# Side-chain swaps in a minibinder against catechol 2,3-dioxygenase

The binder covered a largely helical surface of a bacterial catechol 2,3-dioxygenase, where alanine, proline and valine side chains lay among polar and charged ones.

Target sequence: MFSHVTVGCTDLPRAAAFYDALLAPLGLERRPVTPDGGPEAACWVAPGQALPRFYVYIPLDGEPASAGNGSMVAFNAASAVAVNAAHEAALRHGGRDEGPPGPRPRYGHGYYGAYLRDPDGNKIHVAYRGDIRAD

Starting binder, 76 residues: MELTIKNITPNSAFFLHNGDVKMVLYRVPKSPDSEEVILMAEDEGRILEIDGKLSIEEAIEKAKKYLEEKGYKVTQ

All structures and binding outcomes here were computed, with no experimental measurement behind them.

The starting binder met the target mainly through its strands. Phe14, on its second strand, lay against target Ala78. Along its third strand, Val21 met target Ser79, Val24 met target Pro25 and Ala82, and Tyr26 covered target Ala24, Pro25 and Ala85, while Val28 and Pro29 both reached target Ala21 and His93. Met40 and Arg46, on the fourth and fifth strands, lay along the target helix running from Val81 to Arg92.

Each step applied one or more swaps to the best binder so far, called the template, and was judged against it.

Step 1. For the Leu16Lys variant, binding was expected to be stronger than the template's. Neither side chain at this second-strand position made steady contact with the target, so the contacts did not explain the gain. Lysine may simply have suited a solvent-facing site better than leucine. The swap was carried forward.

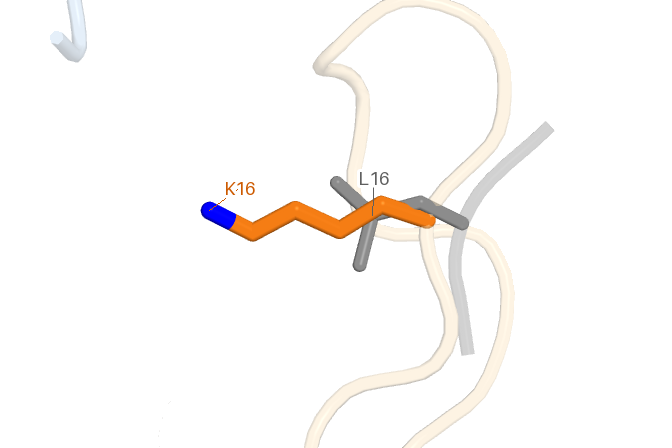
Leu16Lys, with the old side chain in gray and the new one in orange; target residues, blue in close-ups, are too distant to be drawn here. Only one of the repeated predictions is pictured each time, with dashes for its possible hydrogen bonds; the text follows the consensus of the predictions, so the two can differ.

Step 2. The predicted verdict on Phe14Tyr, Tyr26His, Pro29Met and Arg46Trp together was greatly reduced binding. The variant could not be placed on the target with confidence. All the replaced residues had been at the interface, including Pro29, whose backbone hydrogen-bonded to target His93, and Arg46, which formed a salt bridge with target Glu88. The loss could not be assigned to any one swap, and none was kept.

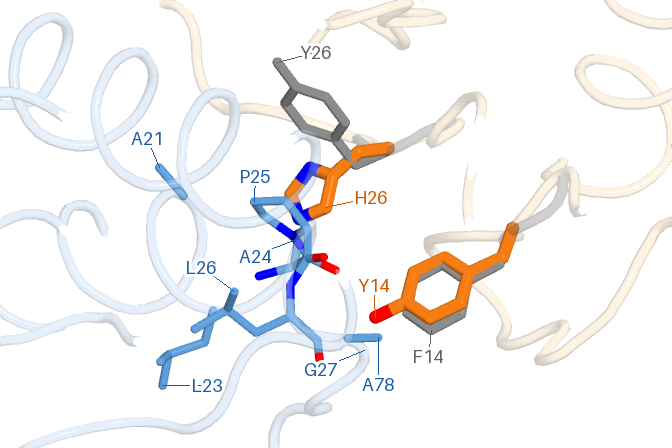
Tyr26His and Phe14Tyr, laid onto the earlier design's pose, with target residues including Ala24, Pro25 and Ala78.

Step 3. The Arg46Ala variant's modelled affinity appeared lower than the template's. Arginine had rested against target Glu88 and Arg92, pairing with the former despite the like charge of the latter, whereas alanine made no lasting contact. Binder Glu36 gained a salt bridge to target Arg92, and binder Val28 traded target Ala21 for Ala89. These changes apparently did not make up for the arginine's reach and charge, and Arg46 stayed.

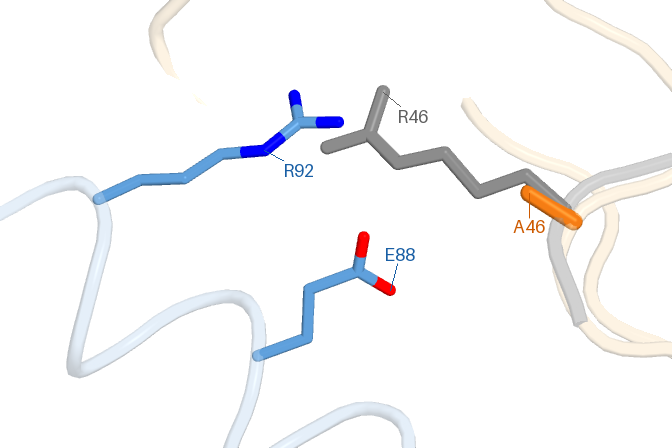
Arg46Ala, with target Glu88 and Arg92.

Step 4. Our model estimated that Ala41Val diminished binding. Both residues at this fourth-strand position only grazed target Val81, leaving the loss unexplained by the contacts. The added hydrophobic bulk brought no new packing on the target, and the template kept alanine.

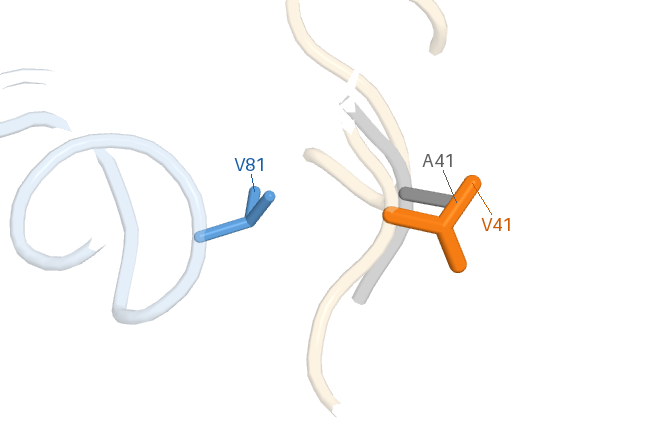
Ala41Val, with target Val81.

Step 5. With Glu42Asp, we would expect weaker binding than the template's. This loop residue lay at the edge of contact with target Val81 before and after. Elsewhere, binder Met40 lost target Val81 and Asn84, and binder Val24 lost target Pro25, although binder Pro32 gained target His93. Since the charge was preserved, the shorter side chain may have altered the loop and loosened nearby packing. The swap was dropped.

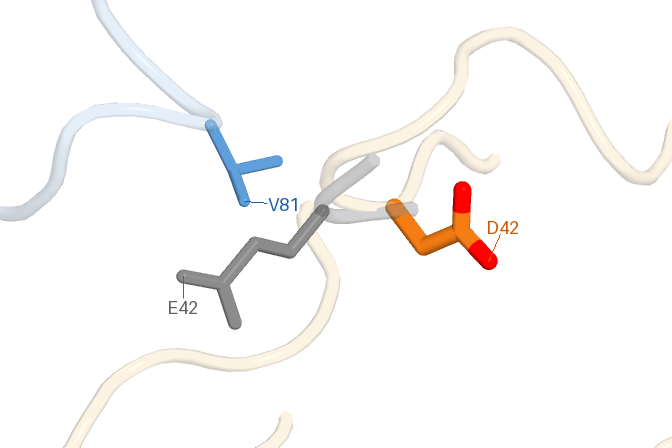
Glu42Asp, with target Val81.

Step 6. The computed verdict on Pro29Phe was sharply reduced binding. Proline had sat against target Ala21 and His93, with a backbone hydrogen bond to the histidine, and no reliable pose emerged for the variant. Proline's compact ring restrains the backbone and plausibly held this end of the third strand in place, which a large aromatic side chain might not do. Pro29 was retained.

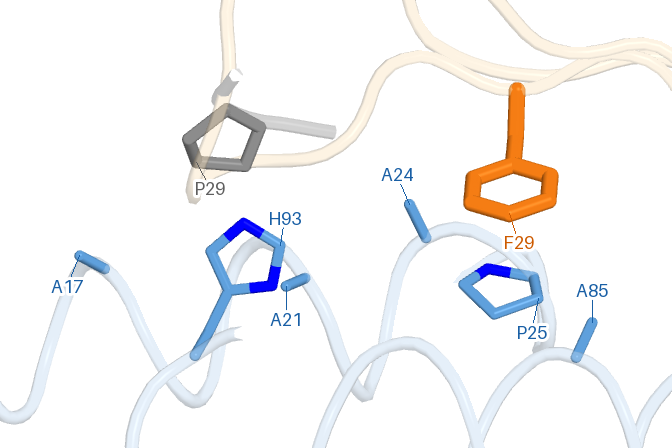
Pro29Phe, laid onto the earlier design's pose, with target residues including Ala17, Ala21 and His93.

Step 7. The Val21Asn variant's predicted affinity was far below the template's. Valine had lain against target Ser79, and with asparagine the binder's position became uncertain. Valine's branched, nonpolar side chain favors strands, while asparagine is polar and a poorer strand former, so either packing or local structure may have suffered. The template was unchanged.

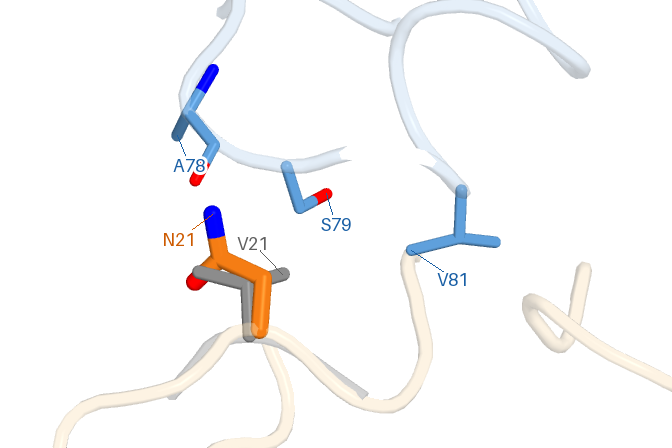
Val21Asn, laid onto the earlier design's pose, with target Ala78, Ser79 and Val81.

Step 8. Our model estimated that Phe14Asp, Val28Thr, Val37Ala and Glu49Asp together greatly diminished binding. Asp14 only brushed target Ala78, where phenylalanine had packed. Thr28 skimmed target Ala21, Ala89 and His93, in place of valine's firmer contact with Ala21 and His93. Binder positions 37 and 49 had no steady target contact in either form. Among the unswapped binder residues, Val24 lost target Pro25, Tyr26 lost target Ala24 and Arg46 lost its packing against target Arg92, while Pro29 gained target Asp20, Glu42 gained target Val81 and Glu36 paired with target Arg92. Replacing an aromatic ring with a charge beside an alanine was a plausible cost, but was not tested alone. The set was discarded.

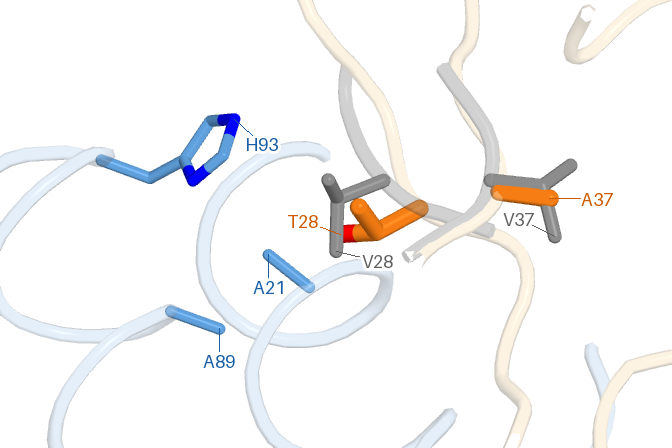
Val28Thr and Val37Ala, with target Ala21, Ala89 and His93.

Step 9. For the Met40Phe variant, binding was expected to be stronger than the template's. Methionine in the template had contacted target Val81, Asn84 and Ala85, and phenylalanine kept these while extending to Glu88. Binder Val21 also gained target Val81, and binder Pro29 gained target Ala17 and Asp20. A broad, rigid ring probably covered the helix around the small target Ala85 better than a flexible chain did. This variant, carrying Lys16 and Phe40, became the template.

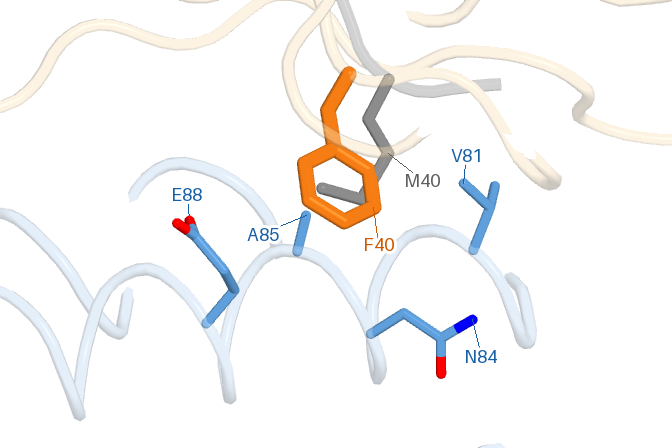
Met40Phe, with target Val81, Asn84, Ala85 and Glu88.

Step 10. The predicted verdict on Thr9Leu was essentially unchanged binding. In this binder loop, leucine preserved threonine's contact with target Pro47 and added target Gly27. Extra nonpolar contact at this edge of the site seemed to count for little, and the swap was not adopted.

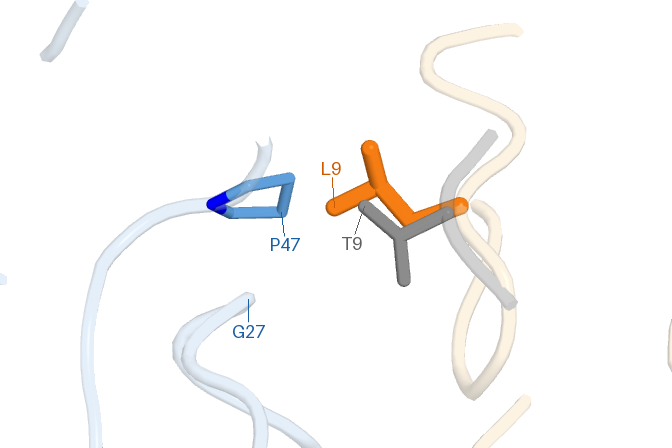
Thr9Leu, with target Gly27 and Pro47.

Step 11. The Val28Asp variant's computed affinity appeared much lower than the template's. Aspartate formed a hydrogen bond to target His93 but gave up valine's packing against that residue and Ala21. Binder Pro29 also lost target Ala17, and the salt bridge from binder Arg46 to target Glu88 disappeared. The new bond probably could not repay the cost of drawing a charge out of water beside an alanine-rich surface. Valine stayed in the template.

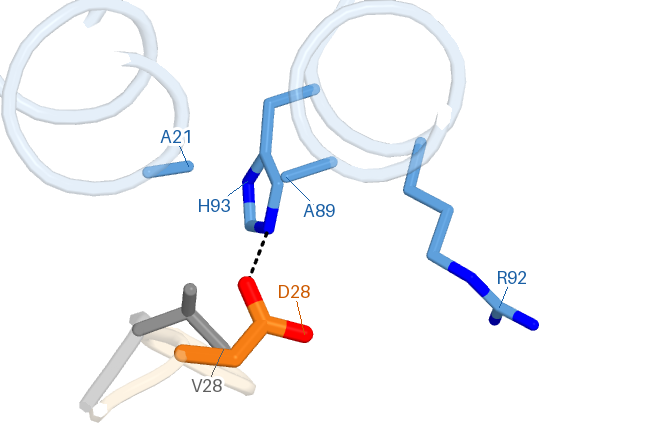
Val28Asp, with target Ala21, Ala89, Arg92 and His93.

Step 12. Our model estimated that Phe14Leu, Lys22Val, Phe40Leu and Arg46Pro together severely diminished binding. No dependable pose was found. Lys22 had scarcely reached target Val81, but the other swaps removed the rings lying on target Ala78 and around Ala85, along with the salt bridge to target Glu88. Proline, which lacks a backbone amide hydrogen, may also have disrupted the fifth strand. These effects could not be separated, and the template stood.

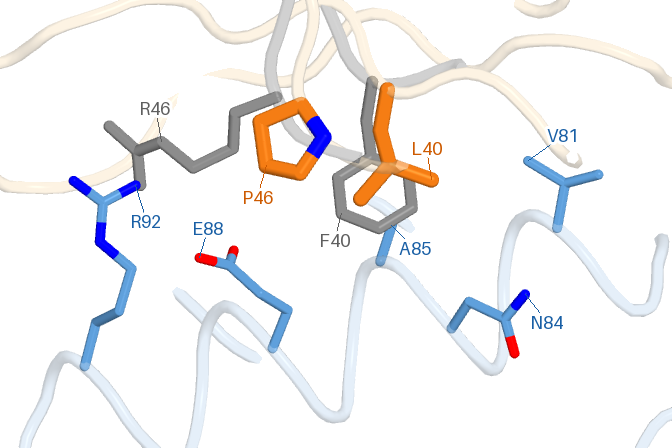
Phe40Leu and Arg46Pro, with target Val81, Asn84, Ala85, Glu88 and Arg92.

Step 13. With Glu42Leu, we would expect far weaker binding than the template's. Glutamate packed against target Val81 in this template, whereas leucine hardly met it, and the binder shifted. Binder Val21 and Val24 lost target Val81, and Pro29 lost target Ala17, while Val21 gained target Ala78 and Pro32 gained target His93. Taken with Glu42Asp, this suggested that the loop needed both the length and the polar end of glutamate, which was retained.

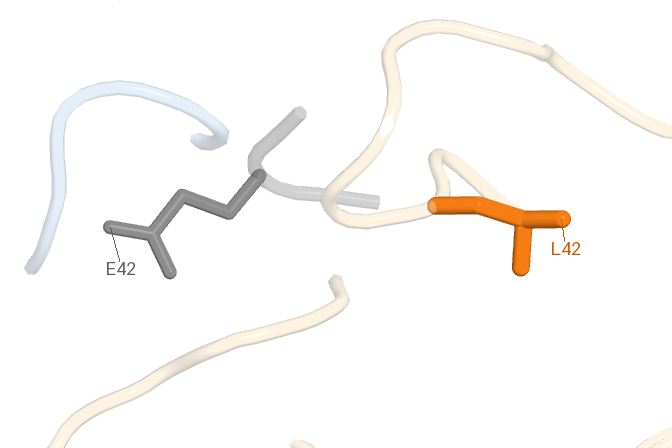
Glu42Leu, with the old binder laid onto the new pose and no target residue near enough to be drawn.

Step 14. The computed verdict on Tyr26Ile was greatly reduced binding. Tyrosine had spanned target Ala24, Pro25 and Ala85, linking separate helical stretches, and the variant had no well-defined placement. Isoleucine is hydrophobic and suits a strand, but probably lacked the reach and flat face needed to cover this patch. The swap was rejected.

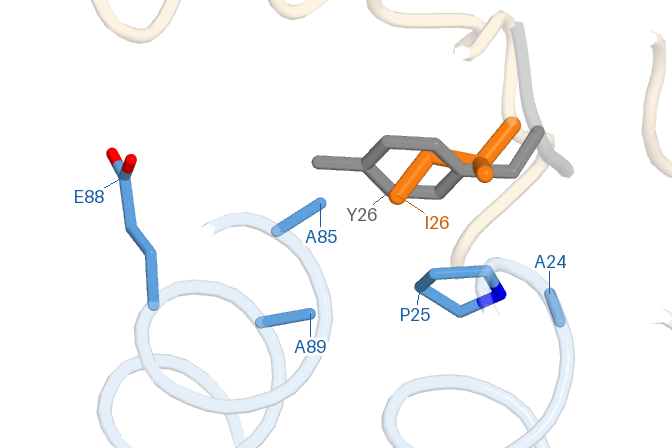
Tyr26Ile, with target Ala24, Pro25, Ala85, Glu88 and Ala89.

Step 15. The Met23Leu variant's predicted affinity seemed about the same as the template's. Methionine on the third strand had made only glancing contact with target Val81, and leucine made none that persisted. Exchanging nonpolar residues so weakly involved in the interface apparently mattered little, and the swap was not carried forward.

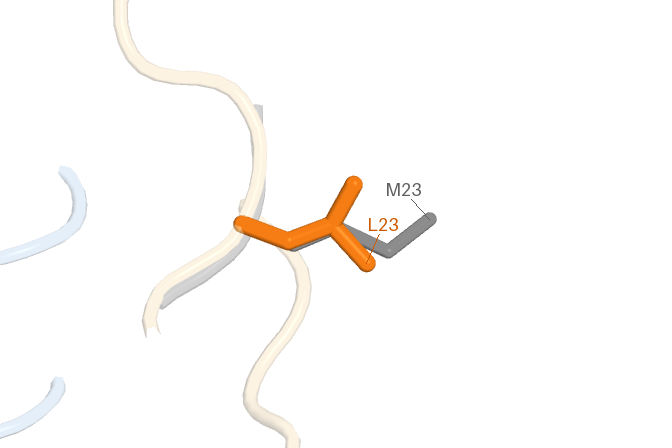
Met23Leu, with no target residue near enough to be drawn.

Step 16. Our model estimated that Tyr26Lys strongly diminished binding. Without the ring over target Ala24, Pro25 and Ala85, the binder again could not be positioned reliably. Lysine offered length, but its flexible chain and charged tip were probably a poor match for these nonpolar residues. Alongside the isoleucine result, this pointed to a need for tyrosine's shape, and Tyr26 remained.

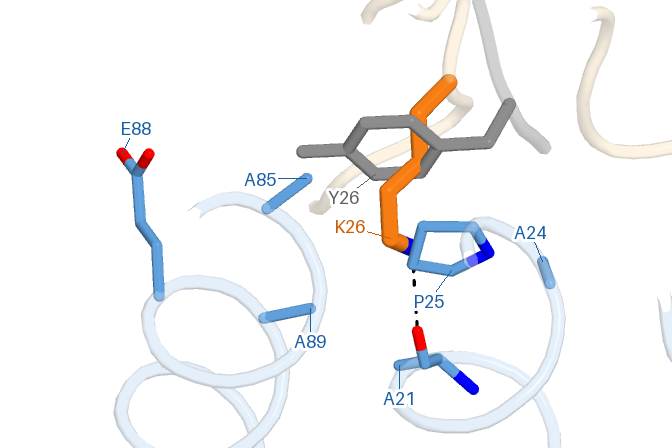
Tyr26Lys, with target residues including Ala24, Pro25, Ala85 and Glu88.

Step 17. For the variant combining Met23Phe, Val24Met, Val28Thr and Val37Trp, binding was expected to be stronger than the template's. Met24 kept valine's contacts with target Pro25 and Ala82 but not Val81. Phe23, like methionine, only grazed target Val81, and Trp37, like valine, had no steady target contact. Thr28 lightly touched target Asp20, Ala21 and Ala24, where valine had packed against Ala21 and His93. The pose shifted, bringing binder Phe14 onto target Ser79 and giving binder Glu42 a backbone hydrogen bond to target Asn84, while binder Thr9 left target Pro47 and binder Pro29 left target Ala17 and Ala21. The gain may have come from this reseating, but no single swap could be credited. All four were kept.

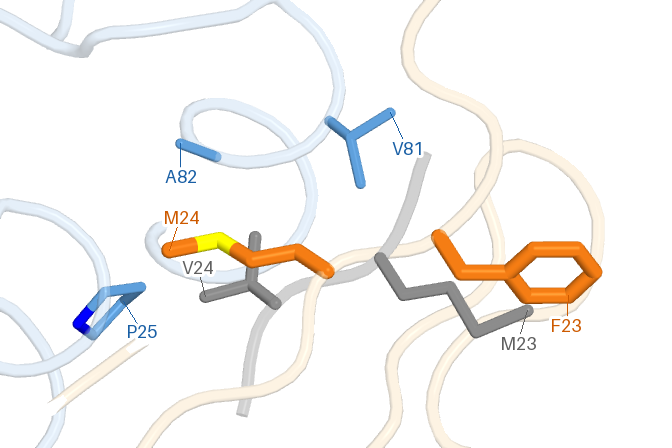
Val24Met and Met23Phe, with target Pro25, Val81 and Ala82.

The design from step 17 was the best overall, with predicted binding far better than the starting binder's and a confidently modelled interface. It carried Leu16Lys, Met23Phe, Val24Met, Val28Thr, Val37Trp and Met40Phe.

Final binder: MELTIKNITPNSAFFKHNGDVKFMLYRTPKSPDSEEWILFAEDEGRILEIDGKLSIEEAIEKAKKYLEEKGYKVTQ

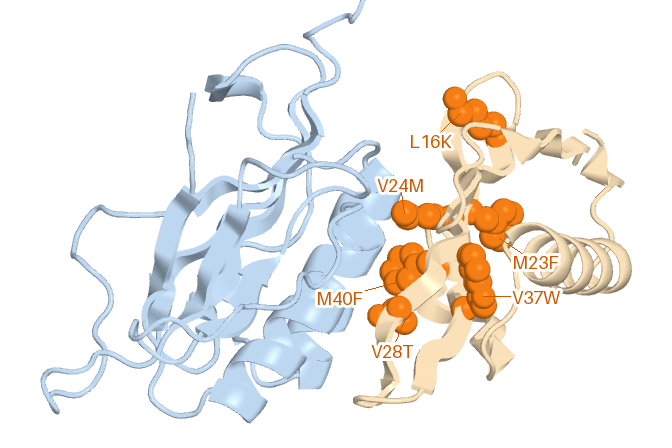
The whole final complex, with the target in pale blue, the binder in pale orange and side chains that differ from the start as orange spheres.

For this target, the predictions favored aromatic side chains laid over the small residues of its helices: binder Tyr26 across target Ala24, Pro25 and Ala85, and binder Phe40 across target Asn84, Ala85 and Glu88. Nonpolar binder residues extended this surface, with Val21 on target Ser79 and Val81, Met24 on target Pro25 and Ala82, and Phe14 on target Ala78 and Ser79, although positions 14 and 24 were never changed alone. The predictions also favored a rigid Pro29, finally resting on target Asp20, a full-length Glu42 beside target Val81 and Asn84, and Arg46 paired with target Glu88.

They disfavored replacing the binder's ring at position 26 with a branched or charged chain, putting asparagine at 21 or a bulky ring at 29, shortening Glu42 or making it hydrophobic, and truncating Arg46. Position 28 accommodated valine, or threonine in one combination, but not a negative charge. Overall, the predictions favored preserving broad nonpolar coverage and the salt bridge to target Glu88 over trading them for an isolated new polar contact.